# Mutating a nanobody against a RidA family protein

The target is a RidA family protein: MKALAPQSIAAPFGHYSHGIAAGPVVVTSGQLALCPDGSIPEGVEAQADFVFAALRAILAEDGLDFSDVLRFSSFVTRREDMKGYMAARDRACAGLAVKPASTLMIVSGFTRPEFLVEIEALALRRG

The starting binder is a nanobody, numbered sequentially along its chain: QVQLVESGGGLVQPGRSLRLSCAASGYTISYKYVAWYRQAPGKQRELVASILGDSMIHYADSVKGRFTISRDNGKNTVYLQMNSLKPEDTAVYYCNVDLGAYWGQGTQVTVSS

The predicted pose of the binder on its target:
């Protein structure tokens, strides 16, 4: 197994990897919108845009992009934020011939109250 | 193919200005996280400025007030306006999209009398 650790993403909050590649399978940890400068974007849509950038960077460590993603699993903390998340998700997937499967849930929160969204990806390297 | 092409570097005297451009092809960078990094000889690459969407902008303390990052989504291009240039701004400047997913080849900026 190979750990995926893009240099431009903040270090993991503990003993886990941002991504794991094993044969054709690549998975990411859930990503939160912590910018390299230590700031957190205001609002769910900006946070989701950043999180999709982080997911893209993790996948790129193994030469993959969003065309290789089978599923995005996404979590927001408020029902009113579903629309802003969906706007960001739709932009991230707009150029894909086949859109990934999707799960979106409302959860009670993340590691800090400022985080409004967390997204993880399951990808498959195809020939 | 995703390509980022930086341009606008050069040799200038202290106090002058340069405008760097990062033009993207094969990938739409509208509303994406885009950053300018620089690397001086013998130093690590450092974040200079970043933009997410239209309004979330960050600058390194060393360039704040002198540099301005902006984007033109119609041209799929991000700019770095560098005013009041100093010798310590001498470096290769790199365009970066999506937190290291895509990098340009860099453009040299040299500030010297």
């Amino acid at each position: 197994m190979k750990a995926l650790a893009p240099q431009s993403i903040a270090a993991p909050f503990g003993h886990y990897s941002h991504g794991i590649a094993a044969g054709p399978v690549v998975v990411t940890s859930g990503q939160l919108a912590l910018c390299p400068d230590g700031s957190i974007p205001e609002g769910v849509e900006a946070q989701a845009d950043f999180v999709f950038a982080a997911l893209r960077a993790i996948l790129a460590e193994d030469g993959l992009d969003f065309s290789d993603v089978l599923r995005f699993s996404s979590f927001v903390t408020r029902r009113e934020d579903m629309k802003g998340y969906m706007a960001a998700r739709d932009r991230a997937c707009a150029g894909l011939a086949v859109k990934p499967a999707s799960t979106l849930m409302i959860v009670s929160g993340f590691t800090r109250p400022e985080f409004l969204v967390e997204i993880e990806a399951l990808a498959l390297r195809r020939g | 193919q995703v390509q980022l092409v930086e341009s606008g570097g050069g040799l200038v005297q202290p106090g002058r200005s340069l405008r760097l451009s990062c033009a993207a092809s094969g990938y739409t960078i509208s509303y994406k996280y885009v950053a300018w990094y620089r690397q001086a000889p013998g130093k690590q690459r450092e974040l200079v400025a970043s933009i997410l969407g239209d309004s979330m902008i960050h600058y390194a303390d060393s360039v704040k007030g002198r540099f301005t990052i902006s984007r033109d989504n119609g041209k799929n291009t991000v700019y770095l306006q560098m005013n009041s240039l100093k010798p310590e701004d001498t470096a290769v400047y790199y365009c970066n999209v999506d937190l290291g997913a895509y990098w340009g080849q860099g453009t040299q900026v040299t500030v010297s009398s």

All structures here are predictions, and the binding outcomes are computed from them rather than measured.

## Trial 1

The predicted effect of p.Leu99Trp is much weaker binding. In the starting design, Leu99 of the binder's CDR3 rests against target Ile9, Pro36, Phe50, Ala53 and Ala54, a hydrophobic patch well suited to an aliphatic side chain. With tryptophan there, no reliable binding arrangement emerges, perhaps because the indole is too large. The starting sequence remains the working design, the best so far.

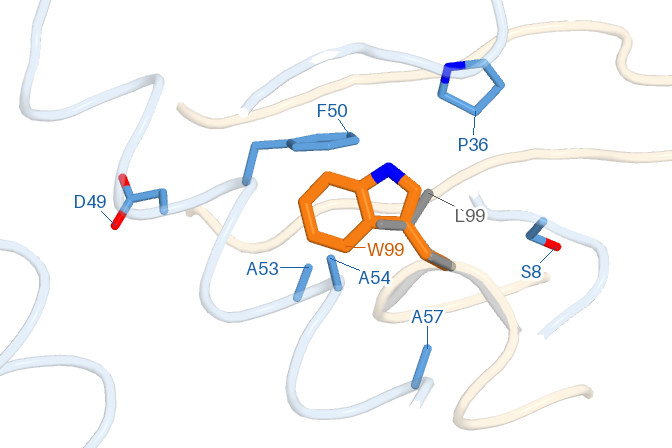
p.Leu99Trp is laid onto the earlier pose, with the old side chain gray, the new one orange, and target residues including Pro36, Phe50 and Ala53 blue. Here and below, any dashes link polar atoms that lie close in one sampled model; only those that persist from model to model count as bonds in the text.

## Trial 2

p.Tyr27Ile leaves the binder's predicted potency about the same. Tyr27 in CDR1 lies against target Arg56 and hydrogen-bonds to it. Isoleucine makes no lasting contact with the target, while binder Tyr31 gains one with target Arg91. The tyrosine's hydrogen bond appears dispensable, but the mutation is not kept.

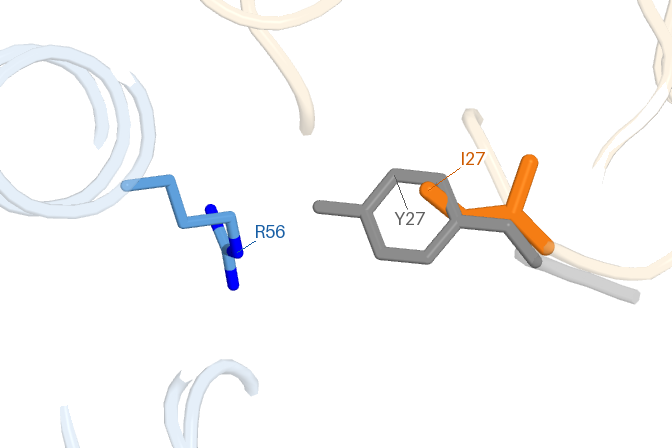
p.Tyr27Ile is shown near target Arg56.

## Trial 3

The binder with p.Tyr27Asp is a stronger predicted hit than the working design. Aspartate might seem a natural partner for target Arg56, yet it forms no steady contact. Binder Tyr31 and Met56 gain contacts with target Arg91 and Ser39, respectively, and binder Leu99 leaves target Ile9. Isoleucine also brings Tyr31 to Arg91, so that shift alone does not explain the gain. Asp27 is carried forward.

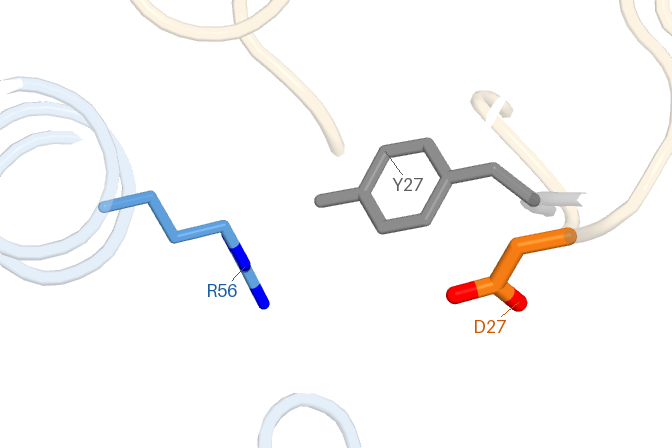
p.Tyr27Asp is shown near target Arg56.

## Trial 4

Binding is expected to strengthen with p.Ser50Arg/p.His58Trp/p.Gly100Ala/p.Ala101Pro. In CDR2, Arg50 replaces a serine that had no steady partner, forming a salt bridge with target Asp37 and a hydrogen bond to target Ser39. Binder Trp58 lies against Asp37 as the histidine did, but without its hydrogen bond.

In CDR3, Ala100 gives up the glycine's marginal contact with target Ser8, and Pro101 meets target Ala60, whereas the alanine it replaces touched target Arg56. Both mutations may stiffen the loop. No single change can be credited, and all four enter the working design.

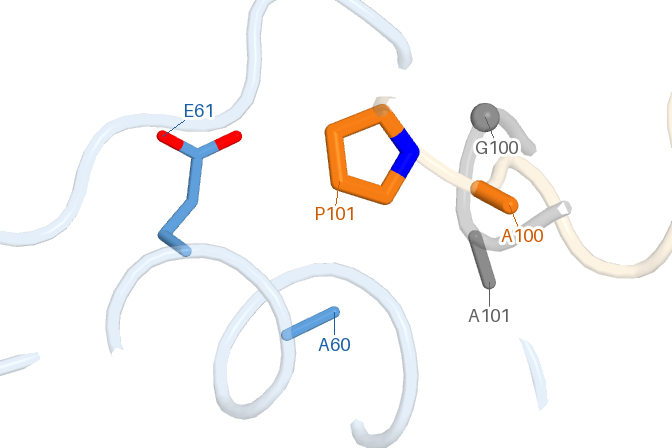
p.Ala101Pro and p.Gly100Ala are shown with target Ala60 and Glu61, the old binder laid onto the new pose.

## Trial 5

p.Tyr33Arg renders the binder far less potent in the prediction. The ring of CDR1 Tyr33 sits against target Pro36 and Phe50, both good partners for an aromatic face. Arginine brings a flexible, charged chain to this nonpolar surface, which may be why no convincing complex is found. Tyr33 stays.

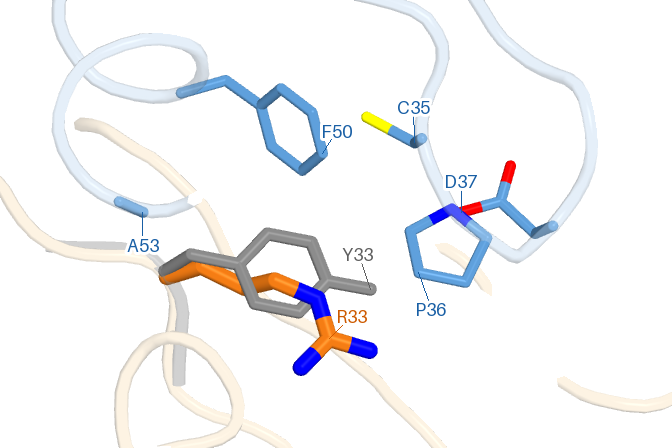
p.Tyr33Arg is laid onto the earlier pose near target Pro36, Asp37 and Phe50.

## Trial 6

The binder with p.Tyr31Ala/p.Asp98Glu is a much weaker predicted hit than the working design. Alanine in CDR1 loses both the tyrosine's packing on target Arg91 and its hydrogen bond to that residue's backbone. In CDR3, Glu98 still touches target Ala53 but lacks the aspartate's salt bridge to target Arg56, so preserving a charge need not preserve an ion pair. Either loss could be responsible, and neither mutation is kept.

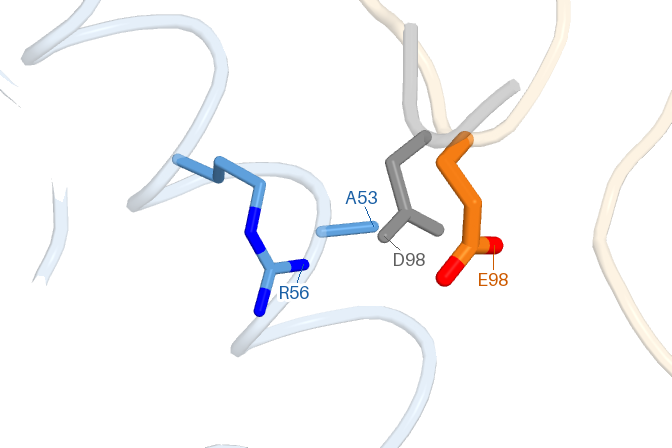
p.Asp98Glu is shown with target Ala53 and Arg56.

## Trial 7

With p.Asp27Phe, the predicted effect is stronger binding. Neither side chain holds a contact with the target at this CDR1 position. Elsewhere, binder Leu52 gains packing on target Phe50, and binder Tyr31 loses its hydrogen bond to the backbone of target Arg91. An influence on loop shape is possible, but the contacts offer no clear explanation. Phe27 joins the working design.

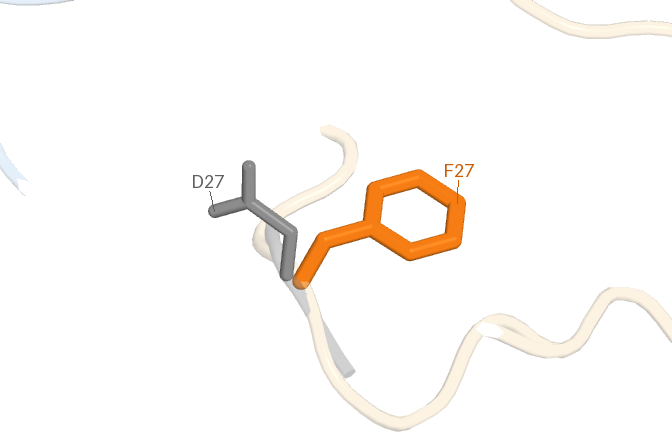
p.Asp27Phe is shown, with no target residue close enough to be drawn.

## Trial 8

p.Tyr33Leu/p.Leu52Pro/p.Gly53Asp/p.Asp98Pro makes the binder far less potent by prediction. No dependable pose remains, and there are several possible causes. The mutations remove the ring at binder position 33, the salt bridge from Asp98, and the CDR2 leucine that covers target Pro41, Asp49 and Phe50. They also put a negative charge where binder Gly53 grazes target Asp49. The whole set is discarded.

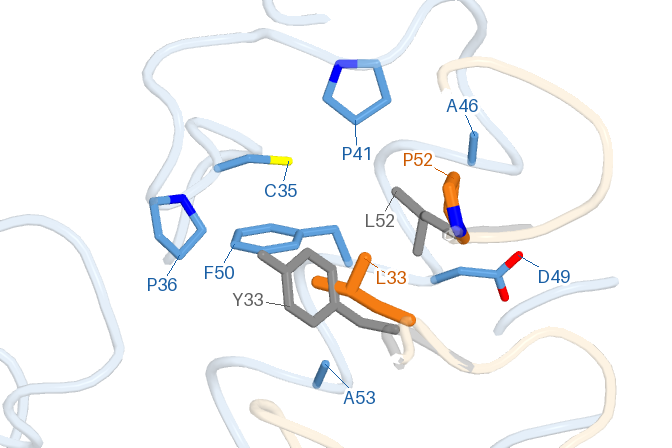
p.Tyr33Leu and p.Leu52Pro are laid onto the earlier pose near target Pro36, Pro41, Asp49 and Phe50.

## Trial 9

The binder with p.Val34Ala is expected to be a much weaker hit. This CDR1 residue has no steady target contact before or after the change. However, binder Leu52 loses target Asp49 and Phe50, while framework Leu47 gains target Pro36. Valine probably supports the binding loops from within the fold, and it is retained.

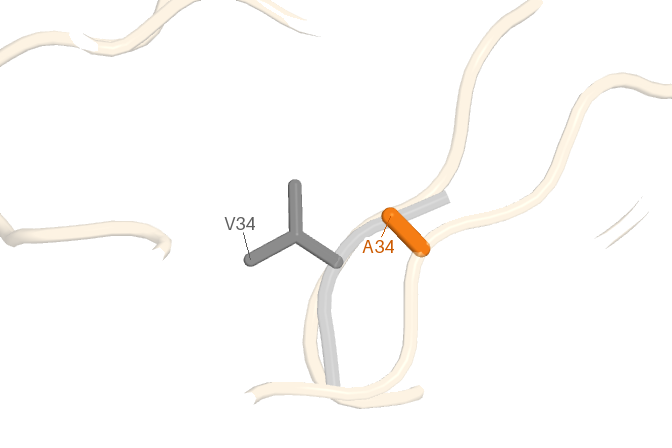
p.Val34Ala is shown, with no target residue near enough to appear.

## Trial 10

Binding is predicted to weaken sharply with p.Tyr31Asp/p.Tyr33Ile/p.Arg50Ser/p.Met56Tyr. The variant has no credible docked arrangement. It lacks both CDR1 rings and the arginine that pairs with target Asp37. A rigid tyrosine also replaces CDR2 Met56, whose flexible chain lies along target Pro41, Glu42 and Ala46. These effects cannot be separated, and the working design is unchanged.

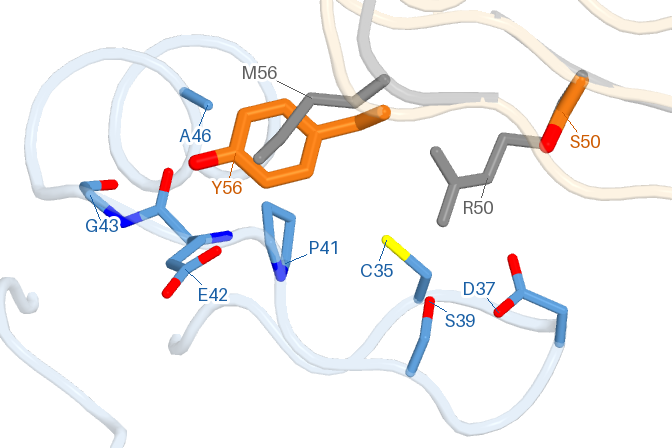
p.Met56Tyr and p.Arg50Ser are laid onto the earlier pose near target Asp37, Ser39, Pro41 and Glu42.

## Trial 11

p.Tyr31Phe renders the binder neither more nor less potent in the model. Phenylalanine lies against target Arg91 just as tyrosine does, suggesting that the hydroxyl adds little to what the ring provides. The working design keeps Tyr31.

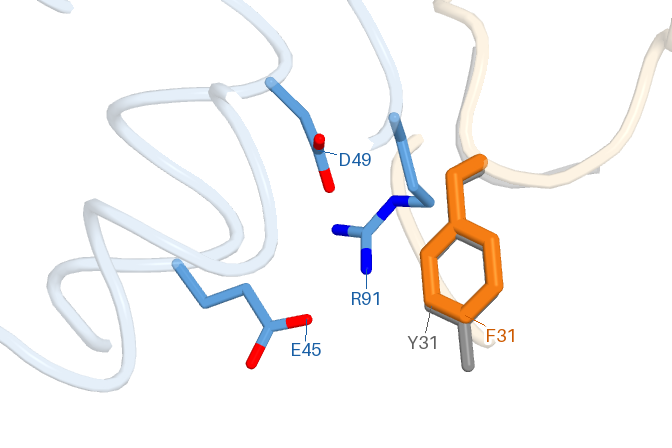
p.Tyr31Phe is shown with target Glu45, Asp49 and Arg91.

## Trial 12

The binder with p.Met56Arg is a far weaker predicted hit than the working design. Arginine hydrogen-bonds to the backbone of target Ile40 but abandons the methionine's packing on target Pro41, Glu42 and Ala46, and forms no salt bridge with Glu42. Binder Tyr31 and Leu52 also lose target Arg91 and Asp49, respectively. The new polar bond seems a poor exchange for that surface contact, and Met56 stays.

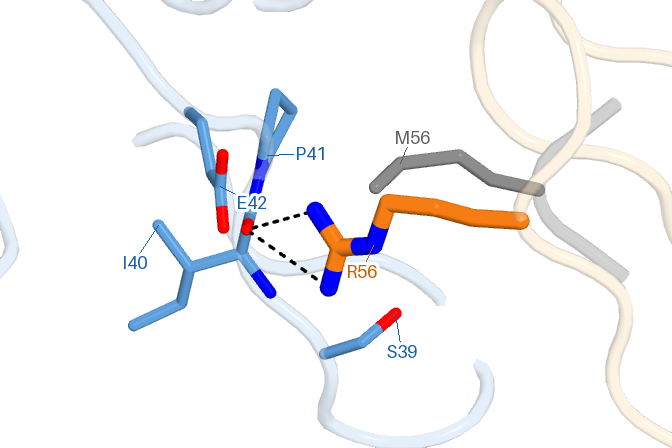
p.Met56Arg is shown with target Ser39, Ile40, Pro41 and Glu42, the old binder laid onto the new pose.

## Trial 13

The expected effect of p.Tyr31His/p.Leu99Asp is much weaker binding. The prediction settles on no trustworthy complex. Binder Leu99 occupies the hydrophobic patch around target Phe50 and hydrogen-bonds through its backbone to target Ser8. Burying a carboxylate there should be costly, although the smaller, more polar ring at binder position 31 may also contribute. Both mutations are dropped.

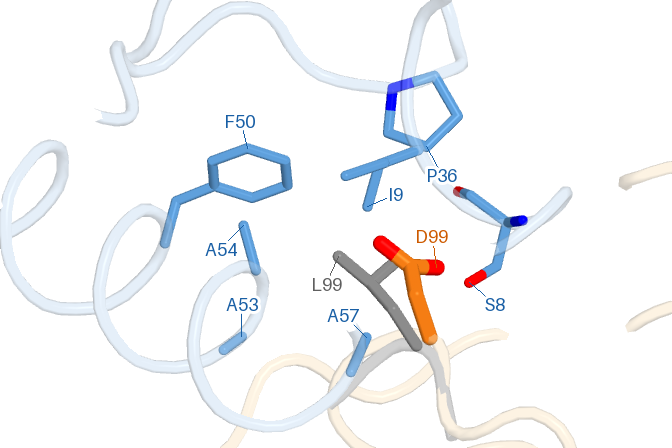
p.Leu99Asp is laid onto the earlier pose among target Ile9, Pro36, Phe50, Ala53 and Ala54.

## Trial 14

p.Tyr33Phe/p.Arg50Trp raises the binder's predicted potency. Phe33 preserves the ring's contacts with target Pro36 and Phe50. Binder Trp50 trades the arginine's salt bridge and its bond to target Ser39 for packing on target Cys35 and Asp37, plus a hydrogen bond to Asp37.

Binder Trp58 now hydrogen-bonds to Asp37 too, and binder Leu47 reaches Pro36 as Leu99 leaves it. An indole can both cover a surface and donate a hydrogen bond, which may suit this target loop, but neither mutation is tested alone. Both are carried forward.

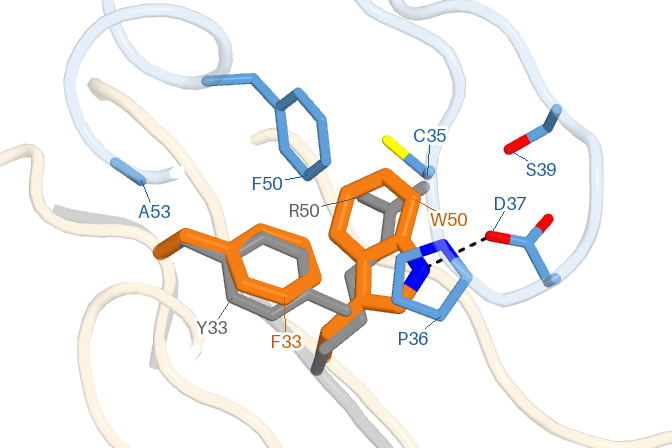
p.Tyr33Phe and p.Arg50Trp are shown with target Cys35, Pro36, Asp37 and Phe50.

## Trial 15

The binder with p.Phe33Val is expected to be a much weaker hit than the working design. No reliable pose is found. Valine is hydrophobic, but probably too short to replace the ring against target Pro36 and Phe50, so nonpolar character alone seems insufficient. Phe33 is retained.

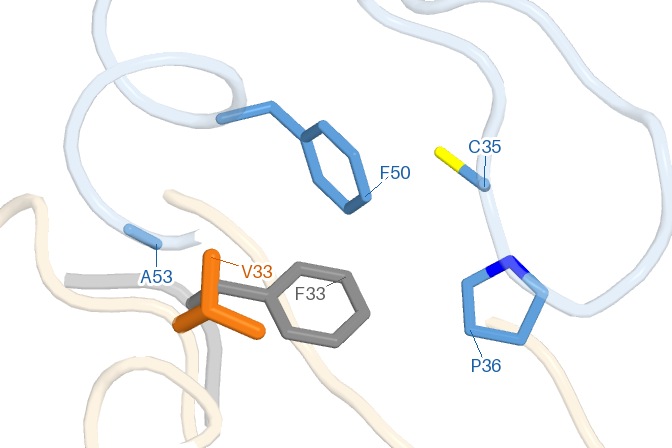
p.Phe33Val is laid onto the earlier pose near target Cys35, Pro36, Phe50 and Ala53.

## Trial 16

Binding is predicted to become much weaker with p.Phe33Trp/p.Pro101Leu. Trp33 still meets target Pro36 and Phe50, while Leu101 keeps the proline's contact with target Ala60 but not Glu61. Packing is also lost between binder Trp50 and target Asp37, binder Met56 and target Ala46, and binder Asp98 and target Arg56. Either the larger ring or a looser CDR3 could be shifting the interface. Neither mutation is adopted.

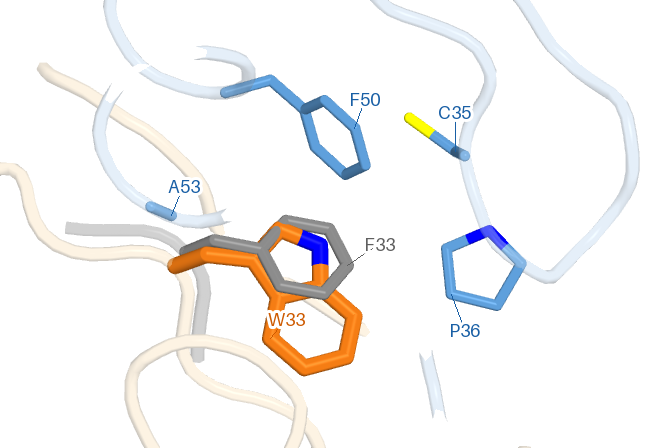
p.Phe33Trp is shown with target Cys35, Pro36, Phe50 and Ala53.

## Trial 17

p.Tyr31Glu renders the binder far less potent in the prediction. Glutamate touches target Arg91 without forming a salt bridge, while binder Leu52 and Asp98 lose their packing on target Phe50 and Arg56, respectively. The loss of the ring, or repulsion from nearby target Asp49, may be the cause. Tyr31 stays.

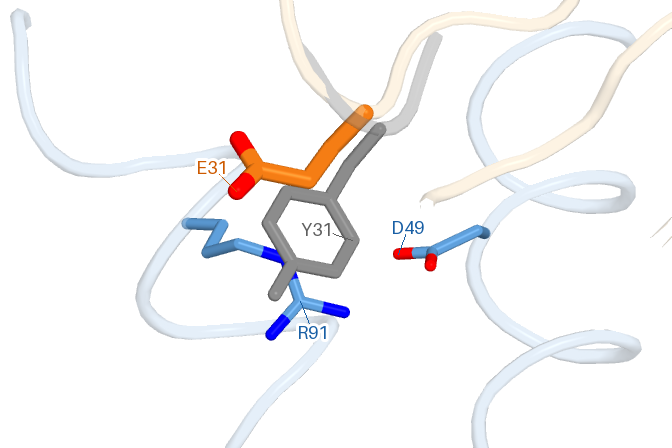
p.Tyr31Glu is shown with target Asp49 and Arg91.

## The final design

The best design is that of trial 14, which differs from the start by p.Tyr27Phe/p.Tyr33Phe/p.Ser50Trp/p.His58Trp/p.Gly100Ala/p.Ala101Pro. Its interface is confidently modelled, and its predicted binding is far stronger than that of the starting nanobody.

Its sequence is: QVQLVESGGGLVQPGRSLRLSCAASGFTISYKFVAWYRQAPGKQRELVAWILGDSMIWYADSVKGRFTISRDNGKNTVYLQMNSLKPEDTAVYYCNVDLAPYWGQGTQVTVSS

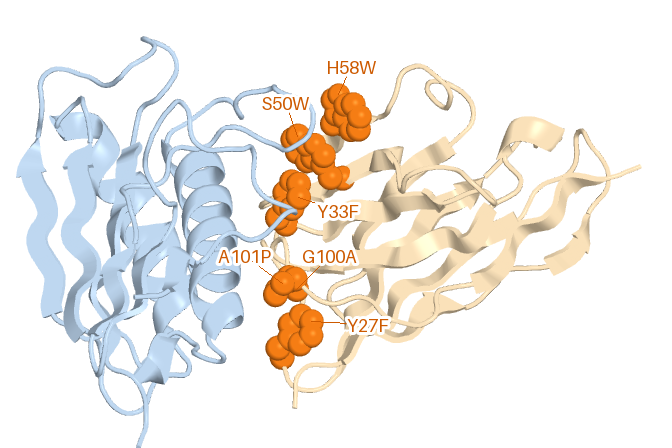
The final complex is shown with the target pale blue, the binder pale orange, and the side chains that differ from the start as orange spheres.

## What this target wants

The predictions favor close nonpolar packing around target Pro36 and Phe50, supplied by a phenylalanine or tyrosine ring at binder position 33 and leucines at 52 and 99. Binder Met56 extends this surface toward target Pro41 and Ala46.

At the polar edges, they favor tyrosine or phenylalanine at binder position 31 against target Arg91, and Asp98 paired with target Arg56. Binder Trp50 and Trp58 hydrogen-bond to target Asp37, and binder Pro101 meets target Ala60 and Glu61, although these residues are tested only in combination. Binder Val34 and Phe27 are favored despite having no steady target contact.

The predictions disfavor arginine or valine at binder position 33, tryptophan at 99, arginine at 56, glutamate at 31 and alanine at 34. Above all, they argue against trading a well-fitted ring or nonpolar chain for a charge merely because an opposite charge lies nearby.